Scientist: The target is MJ0448, an uncharacterized protein from Methanocaldococcus jannaschii: MIKILVDNTAYKKFFAQHGFSALIEINNKRILFDAGQNSITLRENLRLFNEKEGFDYIVLSHGHYDHCDGLKYVIENDLINGKVIAHKDAFLDKYAGNRYIGIDEEIKEYLLKKADLEIIEEPYKIDKDIIVSGYVPREYEYEMEEFQCIKDGKRVKDEVNDDMFLIAKGILITGCSHSGIINVVEYGKKLSEIKGVLGGFHLVGVSDNYLNRIVDYFKSQDFWIMPMHCTGFKALTKLSQLNNFVYGHVGKIIGI

The starting binder is a nanobody, numbered sequentially rather than by an antibody scheme: QVQLVESGGGMVQPGGSLRLSCAASGFTFDDYAMSWVRRAPGKGPEWVSTISYSGGKTSYADSVKGRFTISRDNAKNTLYLQMNSLKPEDTALYYCARDERYFESGFDYWGQGTQVTVSS

Modelled complex:
Amino acid sequence: MIKILVDNTAYKKFFAQHGFSALIEINNKRILFDAGQNSITLRENLRLFNEKEGFDYIVLSHGHYDHCDGLKYVIENDLINGKVIAHKDAFLDKYAGNRYIGIDEEIKEYLLKKADLEIIEEPYKIDKDIIVSGYVPREYEYEMEEFQCIKDGKRVKDEVNDDMFLIAKGILITGCSHSGIINVVEYGKKLSEIKGVLGGFHLVGVSDNYLNRIVDYFKSQDFWIMPMHCTGFKALTKLSQLNNFVYGHVGKIIGI
Amino acid sequence: QVQLVESGGGMVQPGGSLRLSCAASGFTFDDYAMSWVRRAPGKGPEWVSTISYSGGKTSYADSVKGRFTISRDNAKNTLYLQMNSLKPEDTALYYCARDERYFESGFDYWGQGTQVTVSS
């Protein structure tokens, strides 16, 4: 079962927030995929789902605040029962222009010093039905927003090499797809059969030519798509016309 | 209700210093990044500085980097801006703002502002 905990759109009683988080429950494992941007939204949506228990795994899709800083709630309430899985670059100091957009320093220090942190680069199996991608190869052209990070004391371009996705029983879950959504899906196909793709496709602000290419790509696929978070309204209006489109929001429950 | 009340503005000569304060209430202060924004006469809002909710990370506009220091005291629900080496170009109404982050530039709450005037 997959529950959408944080998204820019919410249904009925749930709270919307810029960010992403999903709860995955299969094979007696509770996995938190991202945590949104703050404690209050994550706490309240968990409460509304009547979710009280901690997590056996936490997976960070990448090191941006709107995916990680909801971990403040998780840490302060002792809800980490097992491993935290991330790429090493998730912990870089990250910027968009002059604004810091990385993980908050207290959360970063806790994860690096206190958590059972599993740093991955290659595909990582949580069990027979659950795979975390690791680094996503950039084999297809894509458009990405300009980000920066600090490496060895120097401000450099951030390619967001920490962008990762999770597959649970053929459902691909992505945070923002900063490696490009086609690269995410095509790499996911090498790891598993794909029945559906959900999360942020990061199509806000892309060129019309690129957006049309993405629409054509998904039109030819025989899995459903649930674009959310950073996908953007213009992209949603086009993708929603596809026969395989599913409307996503906080409060959505996906059976698996 | 969310309230943000700025203080500490005034008149100062070029090269002088001021320390601004912002008292926050009506929300969990240490759950939010906080920013300073200024509005010079006849101009739109200009972002000055941001501090993460824990205080562990700070960012500055190029125009103030090295002269201004943002800080917070989460136990007192207070945001600060230490302004050194002030220039006439720093003359503005300074606002404390609760920061809405990355990609969707904007602030969901701000105060009424405190005036800083730098002139001989």
């Amino acid at each position: 079962m997959i529950k959408i905990l944080v998204d820019n759109t919410a249904y009925k009683k749930f709270f919307a927030q810029h960010g992403f988080s999903a709860l995955i429950e299969i094979n007696n494992k509770r996995i938190l995929f991202d945590a949104g941007q703050n404690s209050i939204t994550l706490r309240e949506n968990l409460r509304l789902f009547n979710e009280k228990e901690g997590f056996d795994y936490i997976v960070l899709s990448h090191g941006h605040y709107d995916h990680c800083d909801g971990l403040k709630y998780v840490i302060e309430n002792d809800l980490i029962n097992g491993k935290v899985i991330a790429h090493k670059d998730a912990f870089l100091d990250k910027y968009a222009g002059n604004r810091y957009i990385g993980i908050d320093e207290e959360i970063k220090e806790y994860l690096l010093k206190k958590a059972d942190l599993e740093i991955i680069e290659e595909p990582y199996k949580i069990d027979k039905d659950i795979i975390v991608s690791g680094y996503v190869p950039r084999e297809y052209e894509y458009e990405m927003e300009e980000f920066q990070c600090i490496k060895d004391g120097k401000r450099v371009k951030d390619e967001v090499n920490d962008d990762m996705f999770l597959i649970a029983k053929g459902i691909l879950i992505t945070g923002c797809s900063h490696s490009g959504i086609i690269n995410v899906v095509e790499y996911g196909k090498k790891l598993s059969e794909i029945k559906g793709v959900l999360g942020g496709f990061h199509l806000v602000g892309v060129s019309d030519n690129y957006l049309n290419r993405i629409v054509d790509y998904f039109k030819s696929q025989d899995f459903w798509i649930m674009p959310m978070h950073c996908t953007g309204f213009k992209a949603l209006t086009k993708l929603s016309q596809l026969n395989n489109f599913v409307y996503g929001h906080v409060g959505k429950i996906i059976g698996i | 209700q969310v309230q943000l009340v700025e203080s500490g503005g005034g008149m100062v000569q070029p090269g002088g210093s001021l320390r601004l304060s912002c008292a926050a209430s009506g929300f969990t202060f240490d759950d939010y990044a906080m920013s300073w924004v200024r509005r010079a006469p006849g101009k739109g809002p200009e972002w000055v500085s941001t501090i993460s909710y824990s205080g562990g990370k700070t960012s500055y506009a190029d125009s103030v980097k090295g002269r201004f220091t943002i800080s917070r005291d989460n136990a007192k629900n207070t945001l600060y801006l230490q302004m050194n080496s002030l220039k006439p170009e720093d003359t503005a109404l300074y606002y404390c703002a609760r920061d809405e982050r990355y990609f969707e530039s904007g602030f969901d709450y701000w105060g009424q502002g405190t005036q800083v005037t730098v002139s001989s």

What is the site like?

Colleague: It combines helical target residues, including I40, R43, D69, K72 and E105, with loops bearing H18, Y65, D93, R99, Y100 and D104. All structures and binding changes here are computational predictions, not experimental observations.

Scientist: The first variant combines K57S in CDR2 with Y102W and F103Y in CDR3. What do the old residues touch, and how does it fare?

Colleague: The starting nanobody cannot be placed reliably on the target, so its contacts are unknown. The variant does equally poorly in silico and is just as hard to place. The start remains the running best.

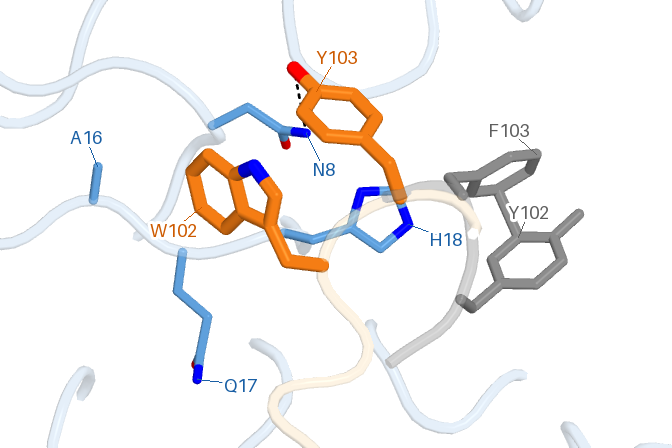
Y102W and F103Y near target N8, A16, Q17 and H18, with the old binder laid onto the new pose, old side chains gray, new ones orange and target residues blue. Each close-up shows one of several predicted models, with close polar atoms joined by dashes; the text counts only contacts that most of the models share.

Scientist: What about Y102W with T28E, in CDR1?

Colleague: Neither old residue has a known partner. The pair ties with the start in silico, still without a dependable pose, and is dropped.

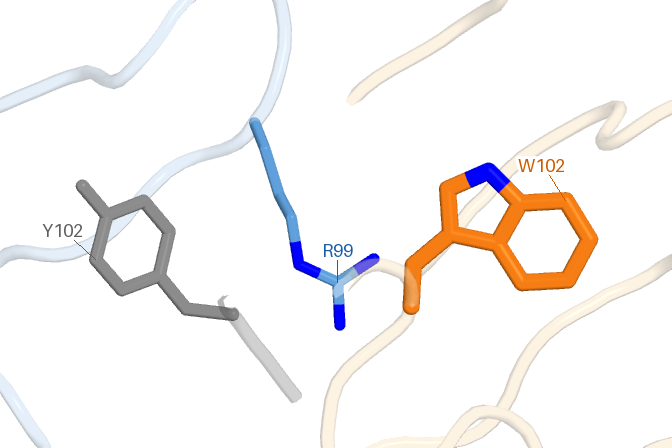
Y102W near target R99, with the old binder laid onto the new pose.

Scientist: And T28E with T50V, in CDR2?

Colleague: No contacts can be assigned to either threonine. Replacing them neither outperforms nor underperforms the start in silico. Placement stays uncertain, and neither mutation is kept.

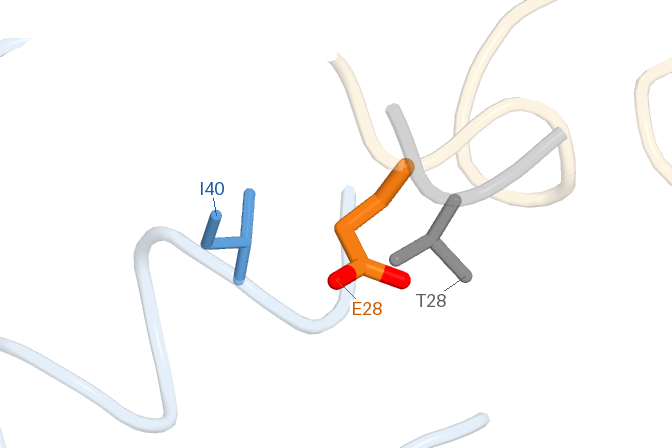
T28E beside target I40.

Scientist: How about Y53W in CDR2 with R101I in CDR3?

Colleague: Again the old contacts are unknown. This variant fares as poorly as the start in silico and has no trustworthy pose. It nevertheless becomes the running best, so both mutations carry forward without evidence that either helps.

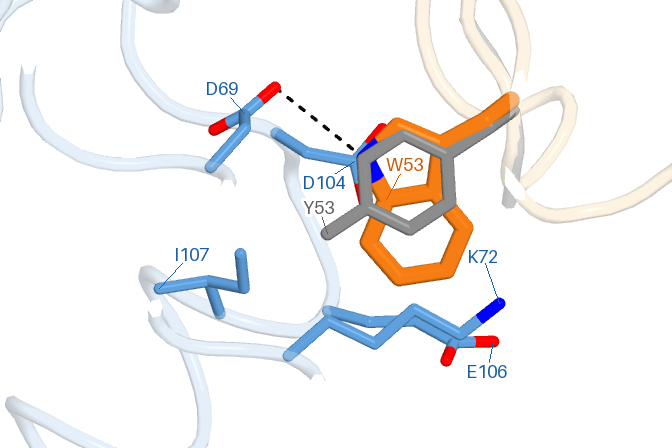
Y53W among target D69, K72, D104, E106 and I107.

Scientist: What does K57S do alone on that background?

Colleague: Binder K57 still has no assignable partner, and the result is a tie in silico, so lysine stays. With neither design settled on the target, this says little about the position.

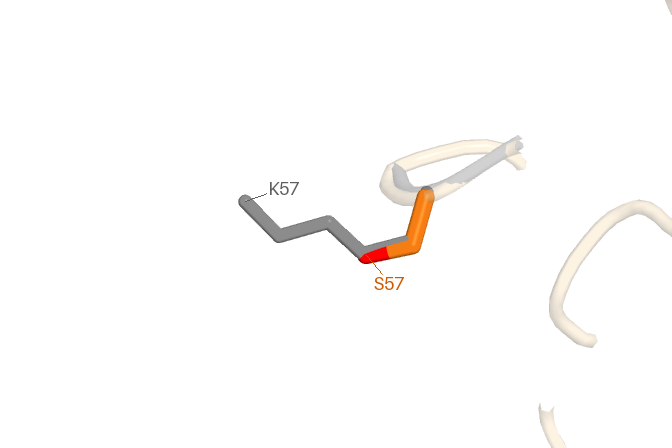
K57S, with the old binder laid onto the new pose and no target residue near enough to draw.

Scientist: Suppose K57S comes with A33R, in CDR1?

Colleague: What the alanine and lysine touch is unresolved. In silico the variant is level with the running best and no easier to position, so both mutations are left behind.

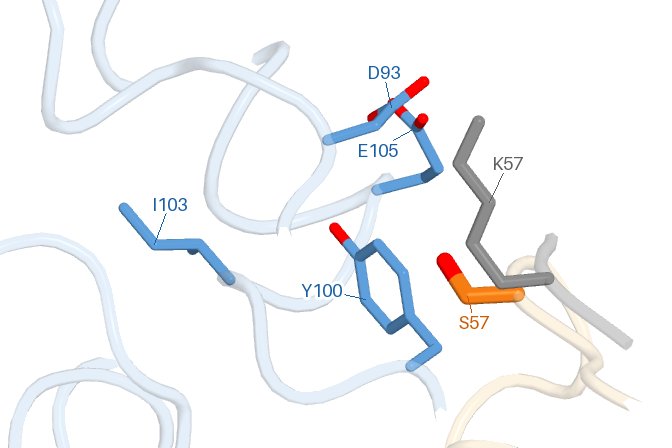
K57S with target D93, Y100, I103 and E105.

Scientist: What happens with D31E in CDR1 and W53R in CDR2?

Colleague: Neither old residue has defined contacts. This variant outperforms the running best in silico and replaces it, and a credible pose appears. Binder E31 hydrogen-bonds to the side chain and backbone of target S39 and rests against I40 and K72. Binder R53 forms a salt bridge with target D69, touches D104 and hydrogen-bonds to the Q37 backbone. Glutamate's extra reach and arginine's charge could each help, but they change together, so neither gets the credit.

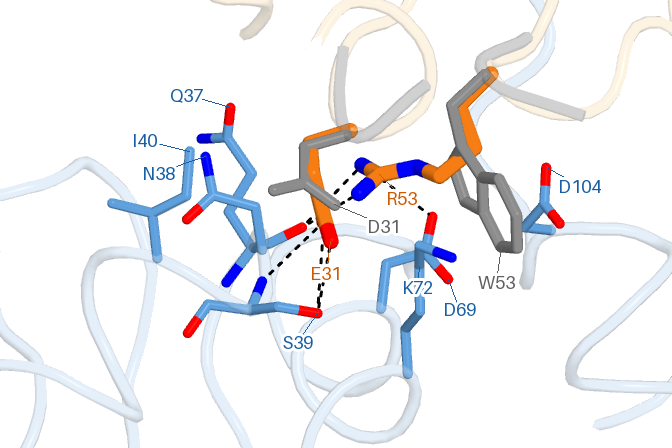
W53R and D31E with target Q37, S39, I40, D69, K72 and D104.

Scientist: And A33R by itself?

Colleague: Binder A33 makes no lasting contact. The variant roughly matches the running best in silico and is not kept. The new arginine reaches target Y65 and hydrogen-bonds to the Y100 backbone, but lies near the target's positive R99. That repulsion may offset the gains, as may a lost hydrogen bond between binder Y102 and target Y65.

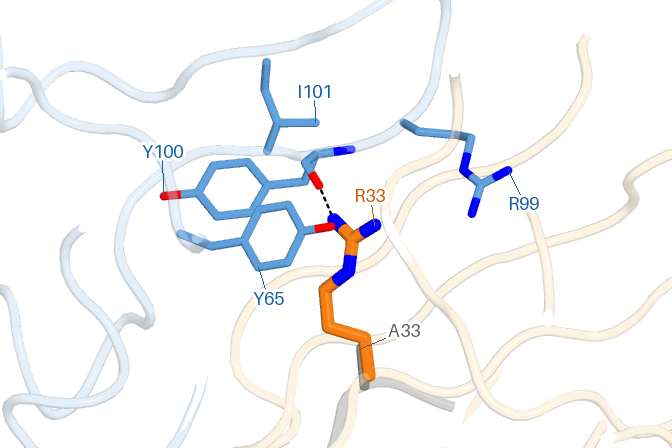
A33R among target Y65, R99, Y100 and I101.

Scientist: What if A33R is joined by F103Y and F107Y in CDR3?

Colleague: Beforehand, binder A33 has no steady partner, F103 lies against target E145, and binder F107 only grazes target R99. In silico the trio outperforms the running best, and all three carry forward. Binder R33 again meets target Y65 and the Y100 backbone, binder Y103 leans on target H18, and binder Y107 hydrogen-bonds to target R99. Since A33R alone makes little difference, one or both tyrosines probably contribute, perhaps in concert with it.

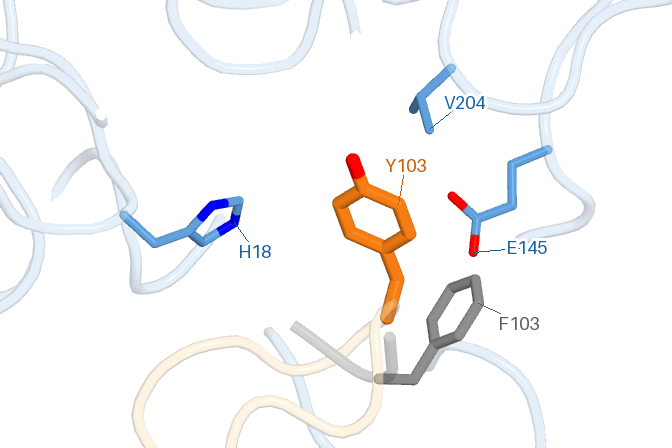
F103Y with target H18, E145 and V204.

Scientist: How does K57S fare in this setting?

Colleague: Binder K57 now forms a salt bridge with target D93, lies along Y100 and hydrogen-bonds through its backbone to E105. Serine underperforms by a wide margin in silico, so lysine stays. The variant loses any reliable pose, suggesting that a short, neutral side chain cannot replace a long, positive anchor at this acidic patch.

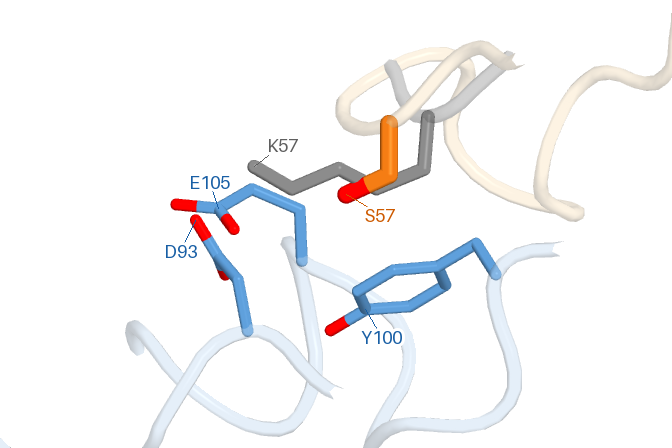
K57S beside target D93, Y100 and E105.

Scientist: What about T28E, Y102W and Y103H together?

Colleague: Binder T28 just brushes target I40. Binder Y102 contacts target Y65, A96 and I101 and hydrogen-bonds to R99 and E145, while binder Y103 rests on target H18. The combination outperforms in silico and becomes the running best. Binder E28 sits against target I40 and forms a salt bridge with R43. Binder W102 nestles against target H18, Y65 and D66, whereas binder H103 has no stable partner. The added charge pair and broader ring plausibly outweigh several lost contacts, though their shares cannot be separated.

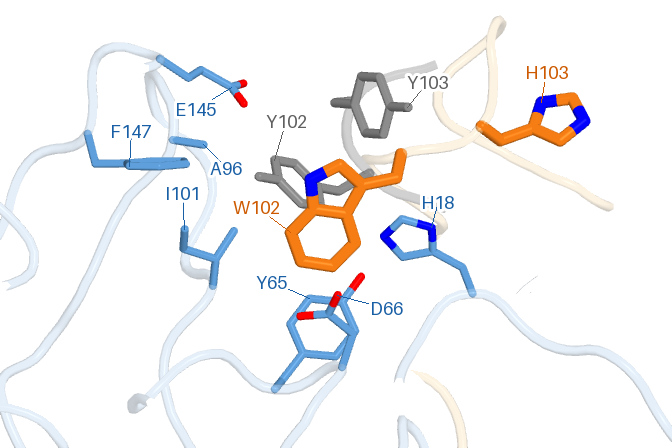
Y102W and Y103H with target H18, Y65, D66, A96, I101 and E145.

Scientist: And the reversal Y107F?

Colleague: Binder Y107 both touches target R99 and hydrogen-bonds to it. The variant performs about the same in silico, and tyrosine is retained. Phenylalanine still lies against that arginine, so the hydroxyl seems dispensable here, although new bonds from binder R53 to target D69 and D104 may compensate.

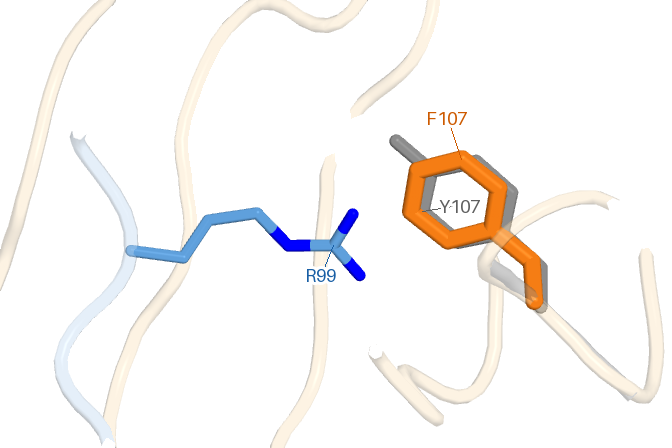
Y107F beside target R99.

Scientist: What does R53Y, which restores the starting residue, do?

Colleague: Binder R53 contacts target D69, K72 and D104 and hydrogen-bonds to the D69 backbone. Tyrosine greatly outperforms it in silico and joins the running best. It keeps those three neighbours, adds target E106 and I107, and hydrogen-bonds to E106 and, through its backbone, D104. Nearby CDR2 contacts shift too. The ring probably fills this surface better while removing a positive charge beside target K72. The start has the same tyrosine without a clear pose, so its value apparently depends on the rest of the interface.

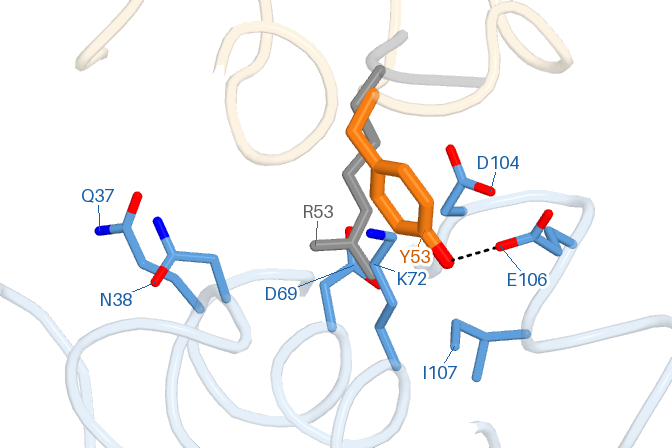
R53Y among target D69, K72, D104, E106 and I107.

Scientist: How about K57V?

Colleague: Binder K57 makes salt bridges with target D93 and E105 and lies against Y100 and E105, though close to the target's positive K108. In silico, valine underperforms heavily and is discarded. It still touches target Y100 and E105, but both salt bridges vanish, and binder Y53 loses its hydrogen bonds to target D104 and E106. New CDR3 contacts with target H18 do not make up the difference. Together with the serine result, this suggests that lysine's charge and reach matter once the interface is established.

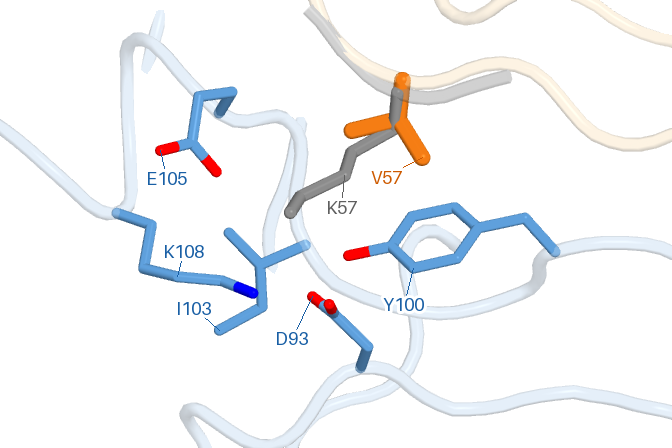
K57V with target D93, Y100, I103, E105 and K108.

Scientist: Which design is best overall?

Colleague: The one produced by R53Y, which far outperforms the start in silico and has a confidently predicted interface. Relative to the start it carries T28E, D31E, A33R, R101I, Y102W, F103H and F107Y: QVQLVESGGGMVQPGGSLRLSCAASGFEFDEYRMSWVRRAPGKGPEWVSTISYSGGKTSYADSVKGRFTISRDNAKNTLYLQMNSLKPEDTALYYCARDEIWHESGYDYWGQGTQVTVSS

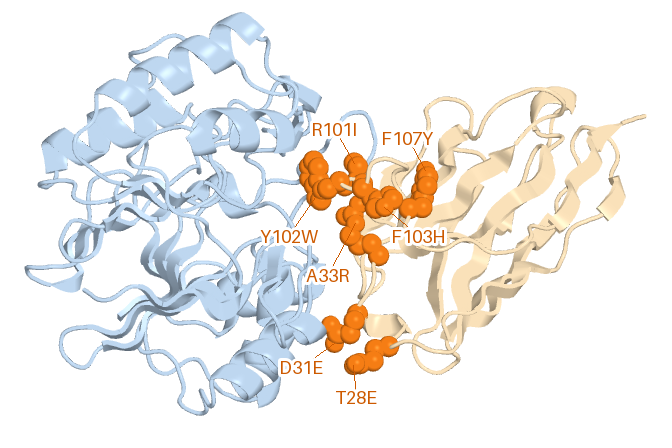
The whole final complex, with the target pale blue, the binder pale orange and side chains that differ from the start as orange spheres.

Scientist: So what does this target want from a binder?

Colleague: The predictions most clearly favor two CDR2 residues, each tested by single mutations. One is lysine at 57, long and positive enough to pair with target D93 and E105. The other is tyrosine at 53, offering a ring and hydrogen bonds to the target surface around K72, D104 and E106.

With less certainty, because the mutations come in groups, they favor glutamates at binder 28 and 31, facing target R43 and K72, and bulky hydrophobic residues at binder 101 and 102, against target Y65 and I101. Target R99 is held by binder W47, D99 and an aromatic at 107, where tyrosine and phenylalanine do about equally well. Binder 103 seems to need no steady contact.

They argue against short, neutral side chains at binder 57 and against arginine in place of tyrosine at 53. They also suggest caution about adding contacts beside a like charge, since arginine at binder 33, near target R99, brings no predicted gain on its own.